# A nanobody against a DUF1428 protein, substitution by substitution

The surface to be covered belongs to a DUF1428 domain-containing protein from Rhodobacterales. It takes in helices, loops and part of a sheet, and mixes charged side chains with hydrophobic ones. All complexes here are modeled, and every binding outcome is a prediction drawn from those models, not a measurement.

Target sequence: MDFIDCMLAPVDATRLDAYKDFAAKVDAAFIKHGALEVVDCLAEDVPDGEVTSLPKAVALKEGEVVGFAWIRWPSREVRDAAYEKVFSEDPSLNEFPFDGKRMIFGGFTPIVDLMAN

Starting nanobody: DVQLVESGGGLVQPGGSLRLSCAASGRTISAYTMGWFRQAPGKEREFVVAIRWNGSTYDAVSLEGRFTISRDNAKNTVYLQINSLRPEDTAVYYCASPKSFTFRLLTRPEDYGYWGQGTLVTVSS

Predicted structure:
């Protein structure tokens, strides 16, 4: 059963190149260790919200943008093992170019999984 | 196999500070939550502080921020800095890690599957 990880992070708008470089390295490492698909994004059309929002979820500060990523795994077991392999092979990938305390993340089981032709 | 070995316990004066160490083998600490618990005589094991795979930390609110966790990934070692020590901090301190990777915040002893043998901290009165 496929398994999905979702991550949000507050990214300093003056350091987008560092974030993109980091994302490319860590996402390639996830693919190497069994991820089926990884998509990493920066906010373009993200509302501020009233009760809640993506910016509020990461306690976004002035001068920051929301980063969003998701990973598709072939199973929970492959996913769990990959995190150990990725960060043991290159521990520097666990040193994020953003405030890790405000990073949020979760793992999800797909309940609808459709693809267009 | 995963092994966790605590050290650095001892006798300290009230108001003093102490740094405990937890050397890990058989597991890369940067890939898992690593936590500290303590057990005072006659009491249940209670959560103190933890560090997540992404380097973020969380602690028991009742401890008023006097307990700080850190790690040295190159030495595969986790540390517990205890400041402003009080007699009620007297306990055996345990390092712990879960059986598998998870994003959940792990604050209960049953959430952890690997434990050290503990190191005793005694705060004199």
């Amino acid at each position: 059963m496929d398994f999905i990880d979702c991550m949000l992070a507050p990214v300093d708008a003056t350091r987008l190149d560092a974030y993109k470089d980091f994302a490319a390295k860590v996402d390639a490492a996830f693919i190497k260790h069994g991820a089926l698909e990884v998509v990493d994004c920066l906010a373009e059309d993200v509302p501020d919200g009233e009760v809640t929002s993506l910016p509020k979820a990461v306690a976004l500060k002035e001068g920051e943008v929301v980063g969003f990523a998701w990973i598709r795994w072939p199973s929970r077991e492959v996913r769990d093992a990959a995190y150990e392999k990725v960060f043991s092979e290159d521990p520097s990938l666990n040193e994020f170019p953003f405030d890790g305390k405000r990073m949020i993340f979760g793992g999800f089981t797909p309940i609808v999984d459709l693809m267009a032709n | 196999d995963v092994q966790l070995v605590e050290s650095g316990g001892g006798l300290v004066q009230p108001g003093g500070s102490l740094r405990l160490s937890c050397a890990a083998s058989g597991r890369t600490i940067s890939a898992y939550t690593m936590g500290w618990f303590r057990q005072a005589p006659g009491k249940e094991r209670e959560f103190v502080v933890a560090i997540r795979w992404n380097g973020s930390t969380y602690d028991a609110v009742s401890l008023e921020g006097r307990f700080t966790i850190s790690r040295d990934n190159a030495k595969n070692t986790v540390y517990l800095q205890i400041n402003s020590l009080r007699p009620e901090d007297t306990a055996v301190y345990y390092c712990a890690s879960p059986k598998s990777f998870t994003f959940r915040l792990l604050t209960r002893p049953e959430d952890y599957g690997y434990w050290g043998q503990g190191t005793l901290v005694t705060v004199s009165s």

Numbering runs sequentially along each chain and follows no antibody scheme. Substitutions are always in the binder, and each variant is built on and compared with the incumbent, the best design so far. The first incumbent is the starting nanobody, which the modeling cannot place reliably on the target.

## 1. T102D

What does a negative charge in CDR3 do? T102D scores below the start. Neither design has a dependable pose, so no contact explains the drop.

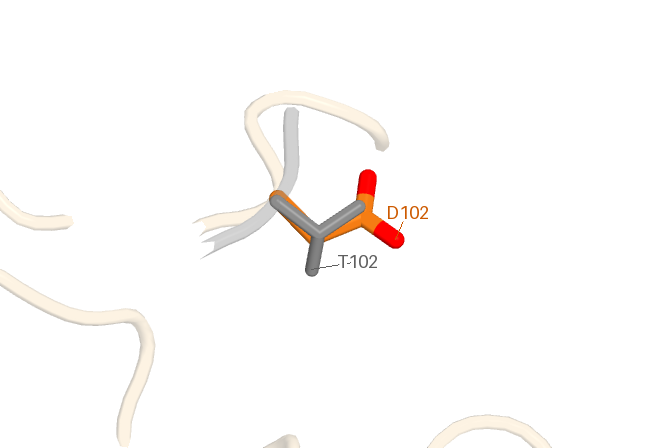
T102D, with no target residue near enough to draw; throughout the close-ups, old side chains are gray, new ones orange and target residues blue. Each close-up shows one of several predicted models, with close polar atoms joined by dashes; the discussion ignores those that don't recur across predictions.

## 2. S30R/N54S/S56T

How does an arginine in CDR1 fare alongside two small polar replacements in CDR2? Predicted binding is weaker. The nanobody's position remains uncertain, and the three effects cannot be separated.

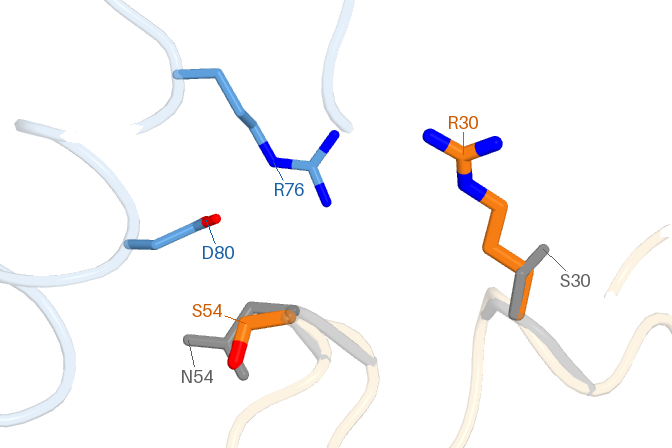
N54S and S30R near target R76 and D80, with the old binder laid onto the new pose.

## 3. F103W

Suppose a CDR3 ring grows from phenylalanine to tryptophan: what follows? The predicted effect is negative. The extra aromatic surface brings no reliable placement.

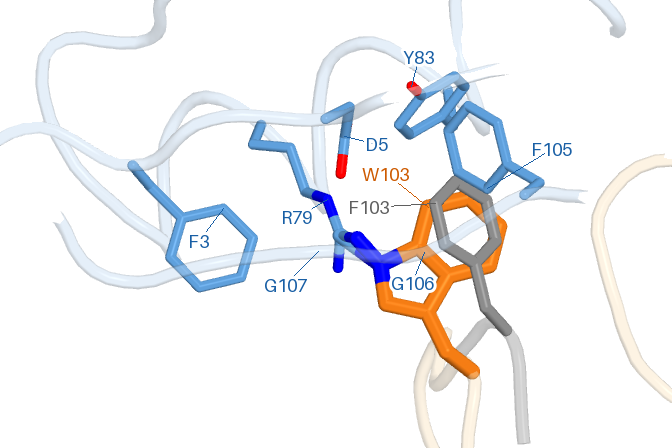
F103W with target residues including R79, Y83 and F105.

## 4. N54D/S100R/F103D

What about three new charges across CDR2 and CDR3? They are predicted to destabilize the complex. With the pose still unresolved, we cannot tell what these charges face.

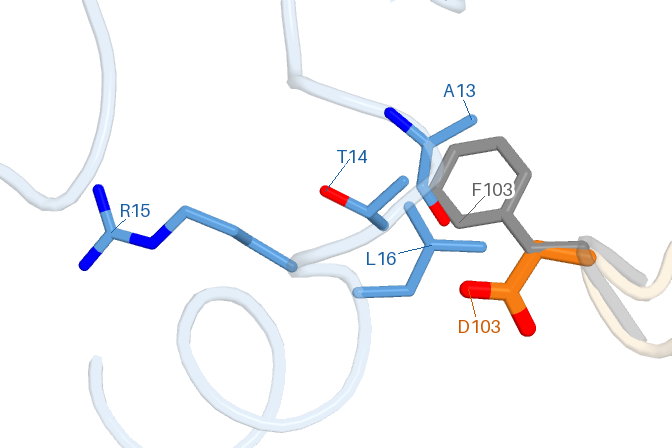
F103D beside target A13, T14, R15 and L16, with the old binder laid onto the new pose.

## 5. S30L/F103K

What if CDR1 gains a leucine while CDR3 trades a ring for lysine? This variant scores below the start, again without a trustworthy pose. Every variant that replaces binder F103 has lost, although only F103W tests that position alone.

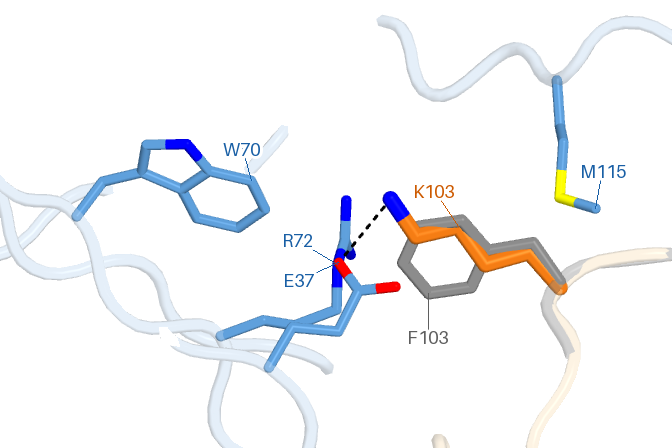
F103K near target E37, W70, R72 and M115, with the old binder laid onto the new pose.

## 6. A31L/F101M

How do a bulkier side chain in CDR1 and a more flexible one in CDR3 combine? Predicted binding weakens. Both positions stay hydrophobic, but the model is too uncertain to offer a reason.

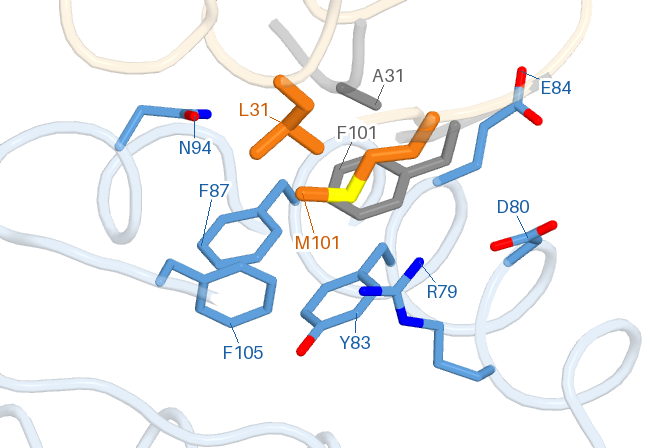
F101M and A31L with target residues including D80, Y83, E84 and F87.

## 7. Y32W/R52V/W53H

What comes of exchanging rings in CDR1 and CDR2 while removing an arginine? The predicted effect is negative. No dependable interface emerges, and the starting sequence remains the incumbent.

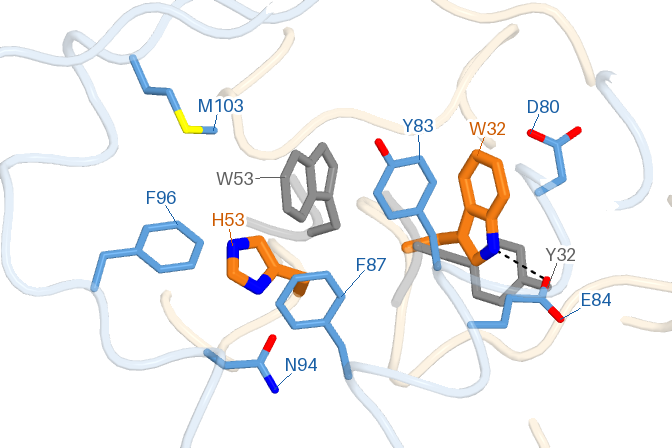
W53H and Y32W with target residues including Y83, E84, F87 and F96.

## 8. S30L/W53F

What happens when the CDR1 leucine is paired with a smaller CDR2 ring? This variant scores far above the start and becomes the incumbent.

For the first time there is a credible pose. Binder L30 rests against target P91 and N94, F53 lies on target F105, and both form backbone hydrogen bonds to target N94. Leucine and phenylalanine plausibly suit this largely nonpolar patch. They share the credit, since neither is tested alone.

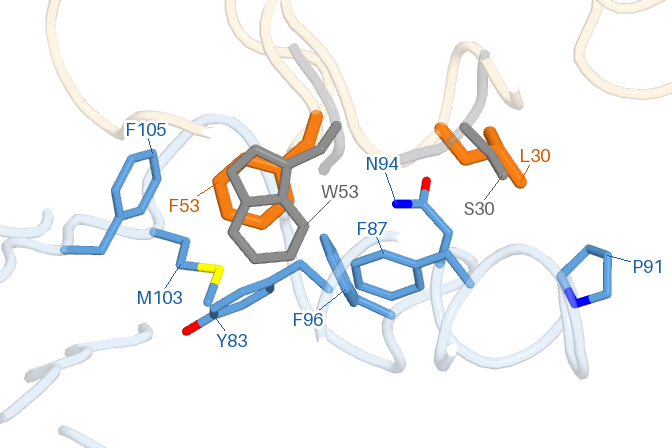
W53F and S30L among target residues including F87, P91, N94 and F105.

## 9. L30S/L106R/R108S

What if position 30 returns to serine while two CDR3 residues change? The trio is predicted to destabilize the complex.

Serine keeps the backbone hydrogen bond and packing with target N94 but no longer reaches P91. Binder R71 also loses its hydrogen bond to N94. Positions 106 and 108 make no lasting target contact before or after, although they could act through loop shape.

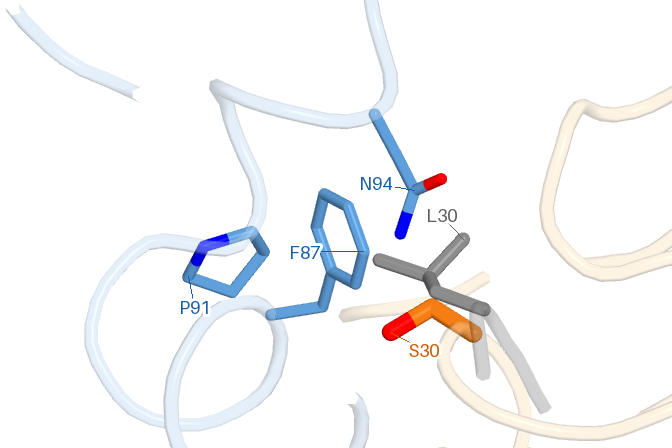
L30S beside target F87, P91 and N94.

## 10. N54D

What difference does it make to turn a CDR2 amide into an acid? Predicted binding is far weaker, and the pose becomes unreliable.

In the incumbent, N54 hydrogen-bonds to the backbone of target G100 and sits against target F105. Aspartate has nearly the same shape, but it is charged and its side chain cannot donate a hydrogen bond. The site probably needs a neutral donor.

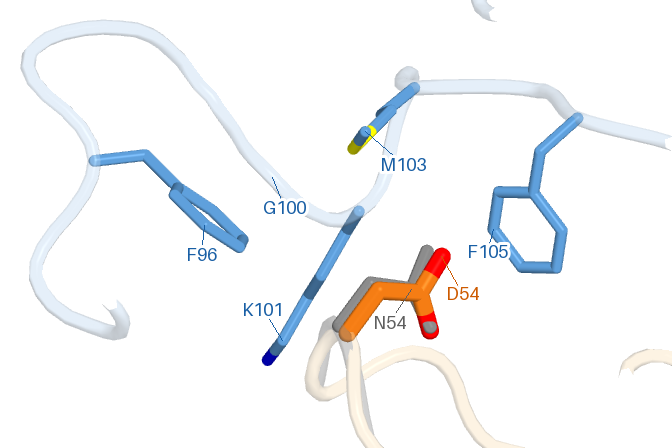
N54D laid onto the earlier design's pose, near target residues including G100, K101 and F105.

## 11. F53Q/G55Q

How do two glutamines in CDR2 fare? They score about level with the incumbent, which stays.

Q53 only grazes target F96 and F105, giving up the phenylalanine's packing and its backbone bond to N94. Q55, like the glycine, has only marginal contact. In CDR1, T28 gains hydrogen bonds to target E84 while Y32 loses one, and L30 gains target F87 while losing P91 and its backbone bond to N94. These gains and losses may cancel.

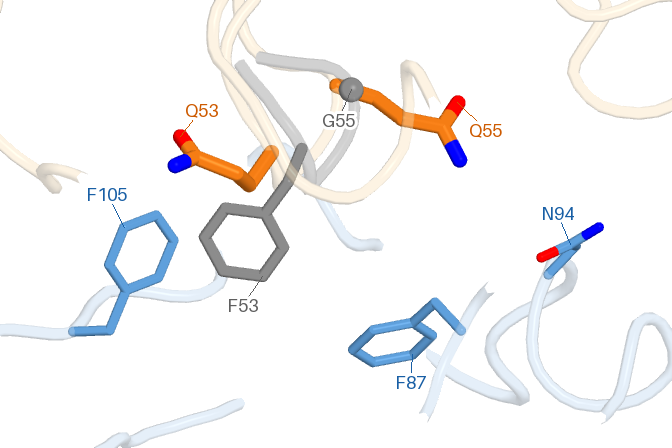
F53Q and G55Q with target F87, N94 and F105.

## 12. Y32F/F53A/N54G

What follows from trimming three side chains in CDR1 and CDR2? The predicted effect is strongly negative, and no reliable pose survives.

Phenylalanine lacks the hydroxyl with which Y32 can hydrogen-bond to target E84. Alanine removes the ring that lay on target F105, and glycine removes the amide beside target G100. Any of these could contribute, though variant 10 already shows position 54 to be sensitive.

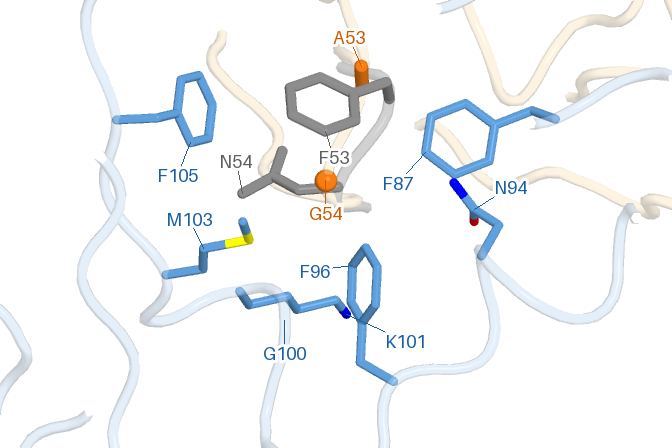
N54G and F53A laid onto the earlier design's pose, with target residues including F96, G100 and F105.

## 13. A31P

What does a proline do in CDR1? A31P is predicted to stabilize the complex and is carried forward.

Alanine touched only target E84, whereas proline nestles against Y83, E84 and F87. Binder R27, L30 and F53 gain packing on target E84, F87 and F96, respectively. In exchange, L30 leaves P91, and both L30 and F53 lose their backbone bonds to N94. Proline probably supplies a compact nonpolar surface for the helix's aromatic rings, and it may also stiffen the loop.

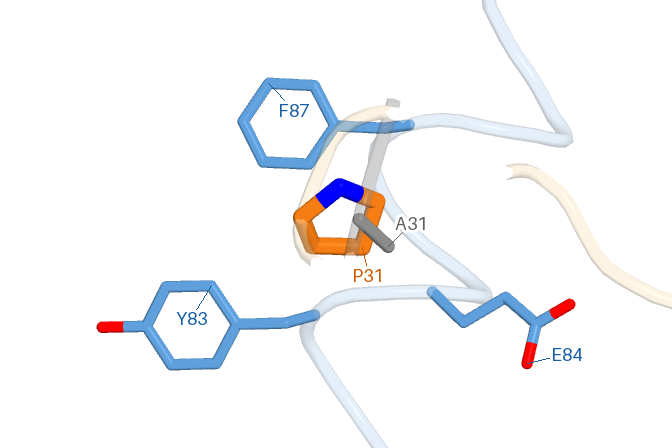
A31P against target Y83, E84 and F87.

## 14. L30S/Y58E

With proline next door, what does serine at 30 do when paired with a CDR2 glutamate? Predicted binding is essentially unchanged, and the incumbent stays.

Leucine's packing on target F87 and N94 gives way to a hydrogen bond with N94, while binder F103 gains contact with target R79 and Y83. Position 58 has no persistent contact in either form. Leucine thus appears replaceable in this setting.

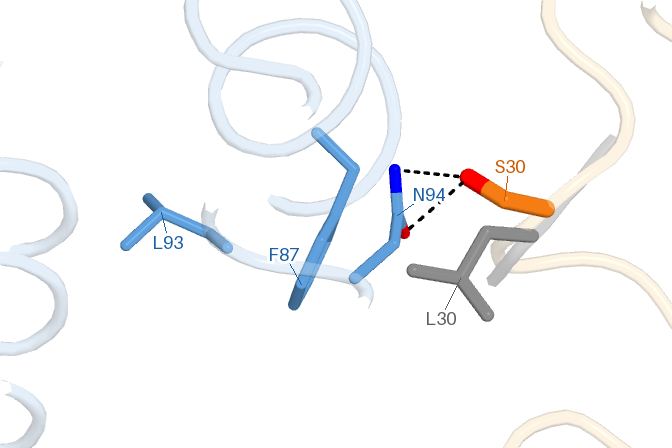
L30S beside target F87, L93 and N94.

## 15. F101K

What if lysine replaces the phenylalanine at binder position 101 in CDR3? The variant scores far below the incumbent and loses its well-defined pose.

The ring lay across target R79, D80 and Y83. Lysine might in principle pair with D80, but it offers less nonpolar surface and could bring a positive charge near R79. This spot seems to prefer hydrophobic packing.

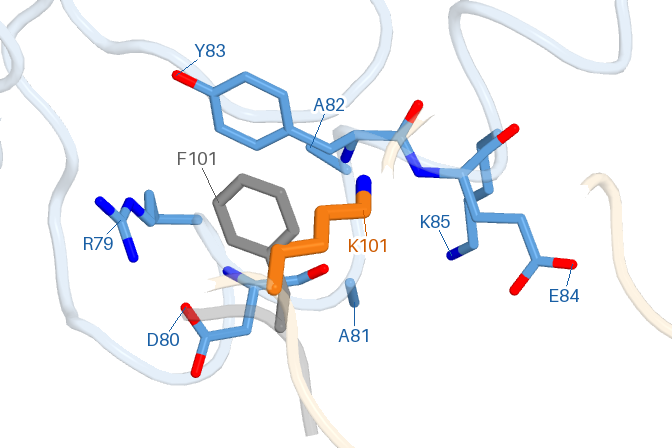
F101K laid onto the earlier design's pose, beside target residues including R79, D80 and Y83.

## 16. K99G/F101I/T102D

How does isoleucine at 101 fare with a glycine and an aspartate nearby in CDR3? The combination is predicted to destabilize the complex severely, leaving its placement uncertain.

Binder K99 had no regular target contact, and T102 only brushed target R76. Removing the ring from R79, D80 and Y83 could matter, or glycine could loosen the loop. This variant cannot distinguish between them.

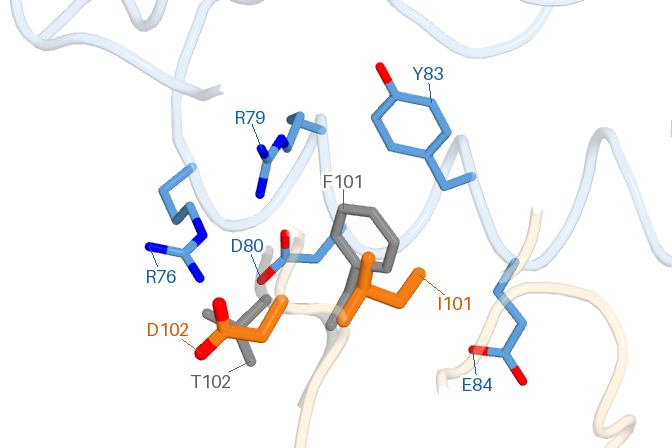
F101I and T102D with target R76, R79, D80, Y83 and E84.

## 17. R52Q/F101I/T102D

And if the same isoleucine and aspartate come with R52Q in CDR2, leaving K99 intact? Predicted binding is stronger, and all three substitutions enter the incumbent.

Binder I101 keeps packing on target D80 and Y83 and adds a backbone hydrogen bond to R76. It leaves target R79, which binder F103 now contacts along with Y83. D102 still only brushes R76, Q52 loses arginine's faint contact with target F105, and binder R27 comes off E84.

Isoleucine evidently can fit here. The contrast with variant 16 suggests that K99G hurts, that R52Q helps, or both. T102D lost on its own in the starting design, so its value is unclear.

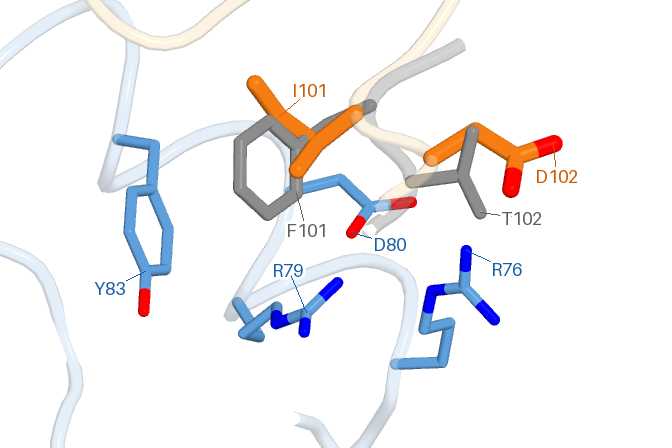
F101I and T102D beside target R76, R79, D80 and Y83.

## 18. F53L/N54Q/S56D

What results from a leucine, a longer amide and an acid in CDR2? The variant scores below the incumbent.

Binder F53 spans target Y83, F87, F96, M103 and F105, while leucine reaches only Y83 and F96. N54 hydrogen-bonds to the backbone of target G100 and M103 and pairs backbone to backbone with target K101. Glutamine still packs there but loses these bonds, perhaps because it is too long. Position 56 skims target K101 either way. The lost packing and lost bonds may both contribute.

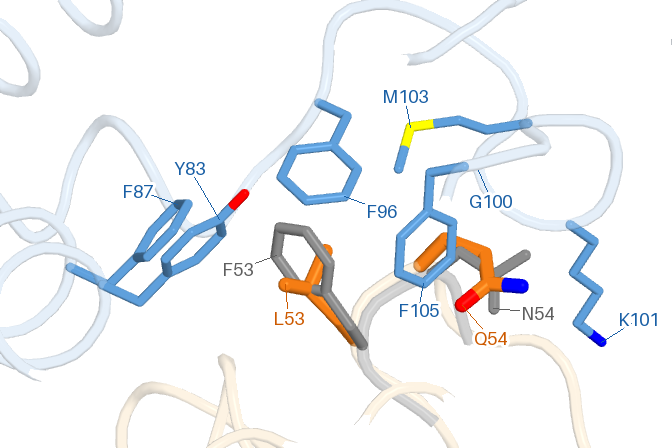
N54Q and F53L among target residues including F96, G100, M103 and F105.

## The resulting design

The overall best is variant 17, carrying S30L/A31P/R52Q/W53F/F101I/T102D. It scores far above the start and has a confidently modeled interface.

Its sequence: DVQLVESGGGLVQPGGSLRLSCAASGRTILPYTMGWFRQAPGKEREFVVAIQFNGSTYDAVSLEGRFTISRDNAKNTVYLQINSLRPEDTAVYYCASPKSIDFRLLTRPEDYGYWGQGTLVTVSS

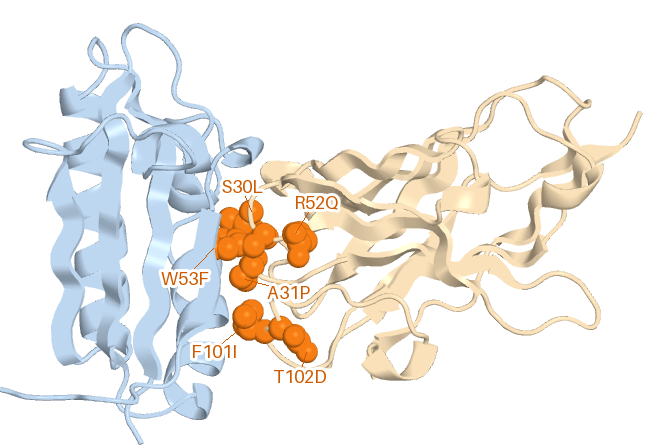
The whole final complex, with the target pale blue, the binder pale orange and side chains that differ from the start as orange spheres.

## What this target wants

The predictions favor nonpolar cover over the target's aromatic patch of Y83, F87, F96 and F105. Binder L30, P31 and F53 provide much of it, and proline at 31 is the one gain isolated by a single substitution. Positions 30 and 53 allow some latitude, since serine and glutamine, respectively, each hold level in a paired variant.

In CDR3, the models favor a hydrophobic residue at binder 101 against target D80 and Y83, with binder F103 retained against R79, Y83, F105 and G106.

The clearest polar preference is asparagine at binder 54, a short neutral amide that bonds to the target backbone at G100 and M103. Further hydrogen bonds link binder T28 and Y32 to target E84, and framework N73 to the backbone of target N94.

The predictions argue most directly against aspartate at binder 54 and lysine at binder 101. They also caution against trimming positions 32, 53 and 54 together and, less certainly, against glycine at 99.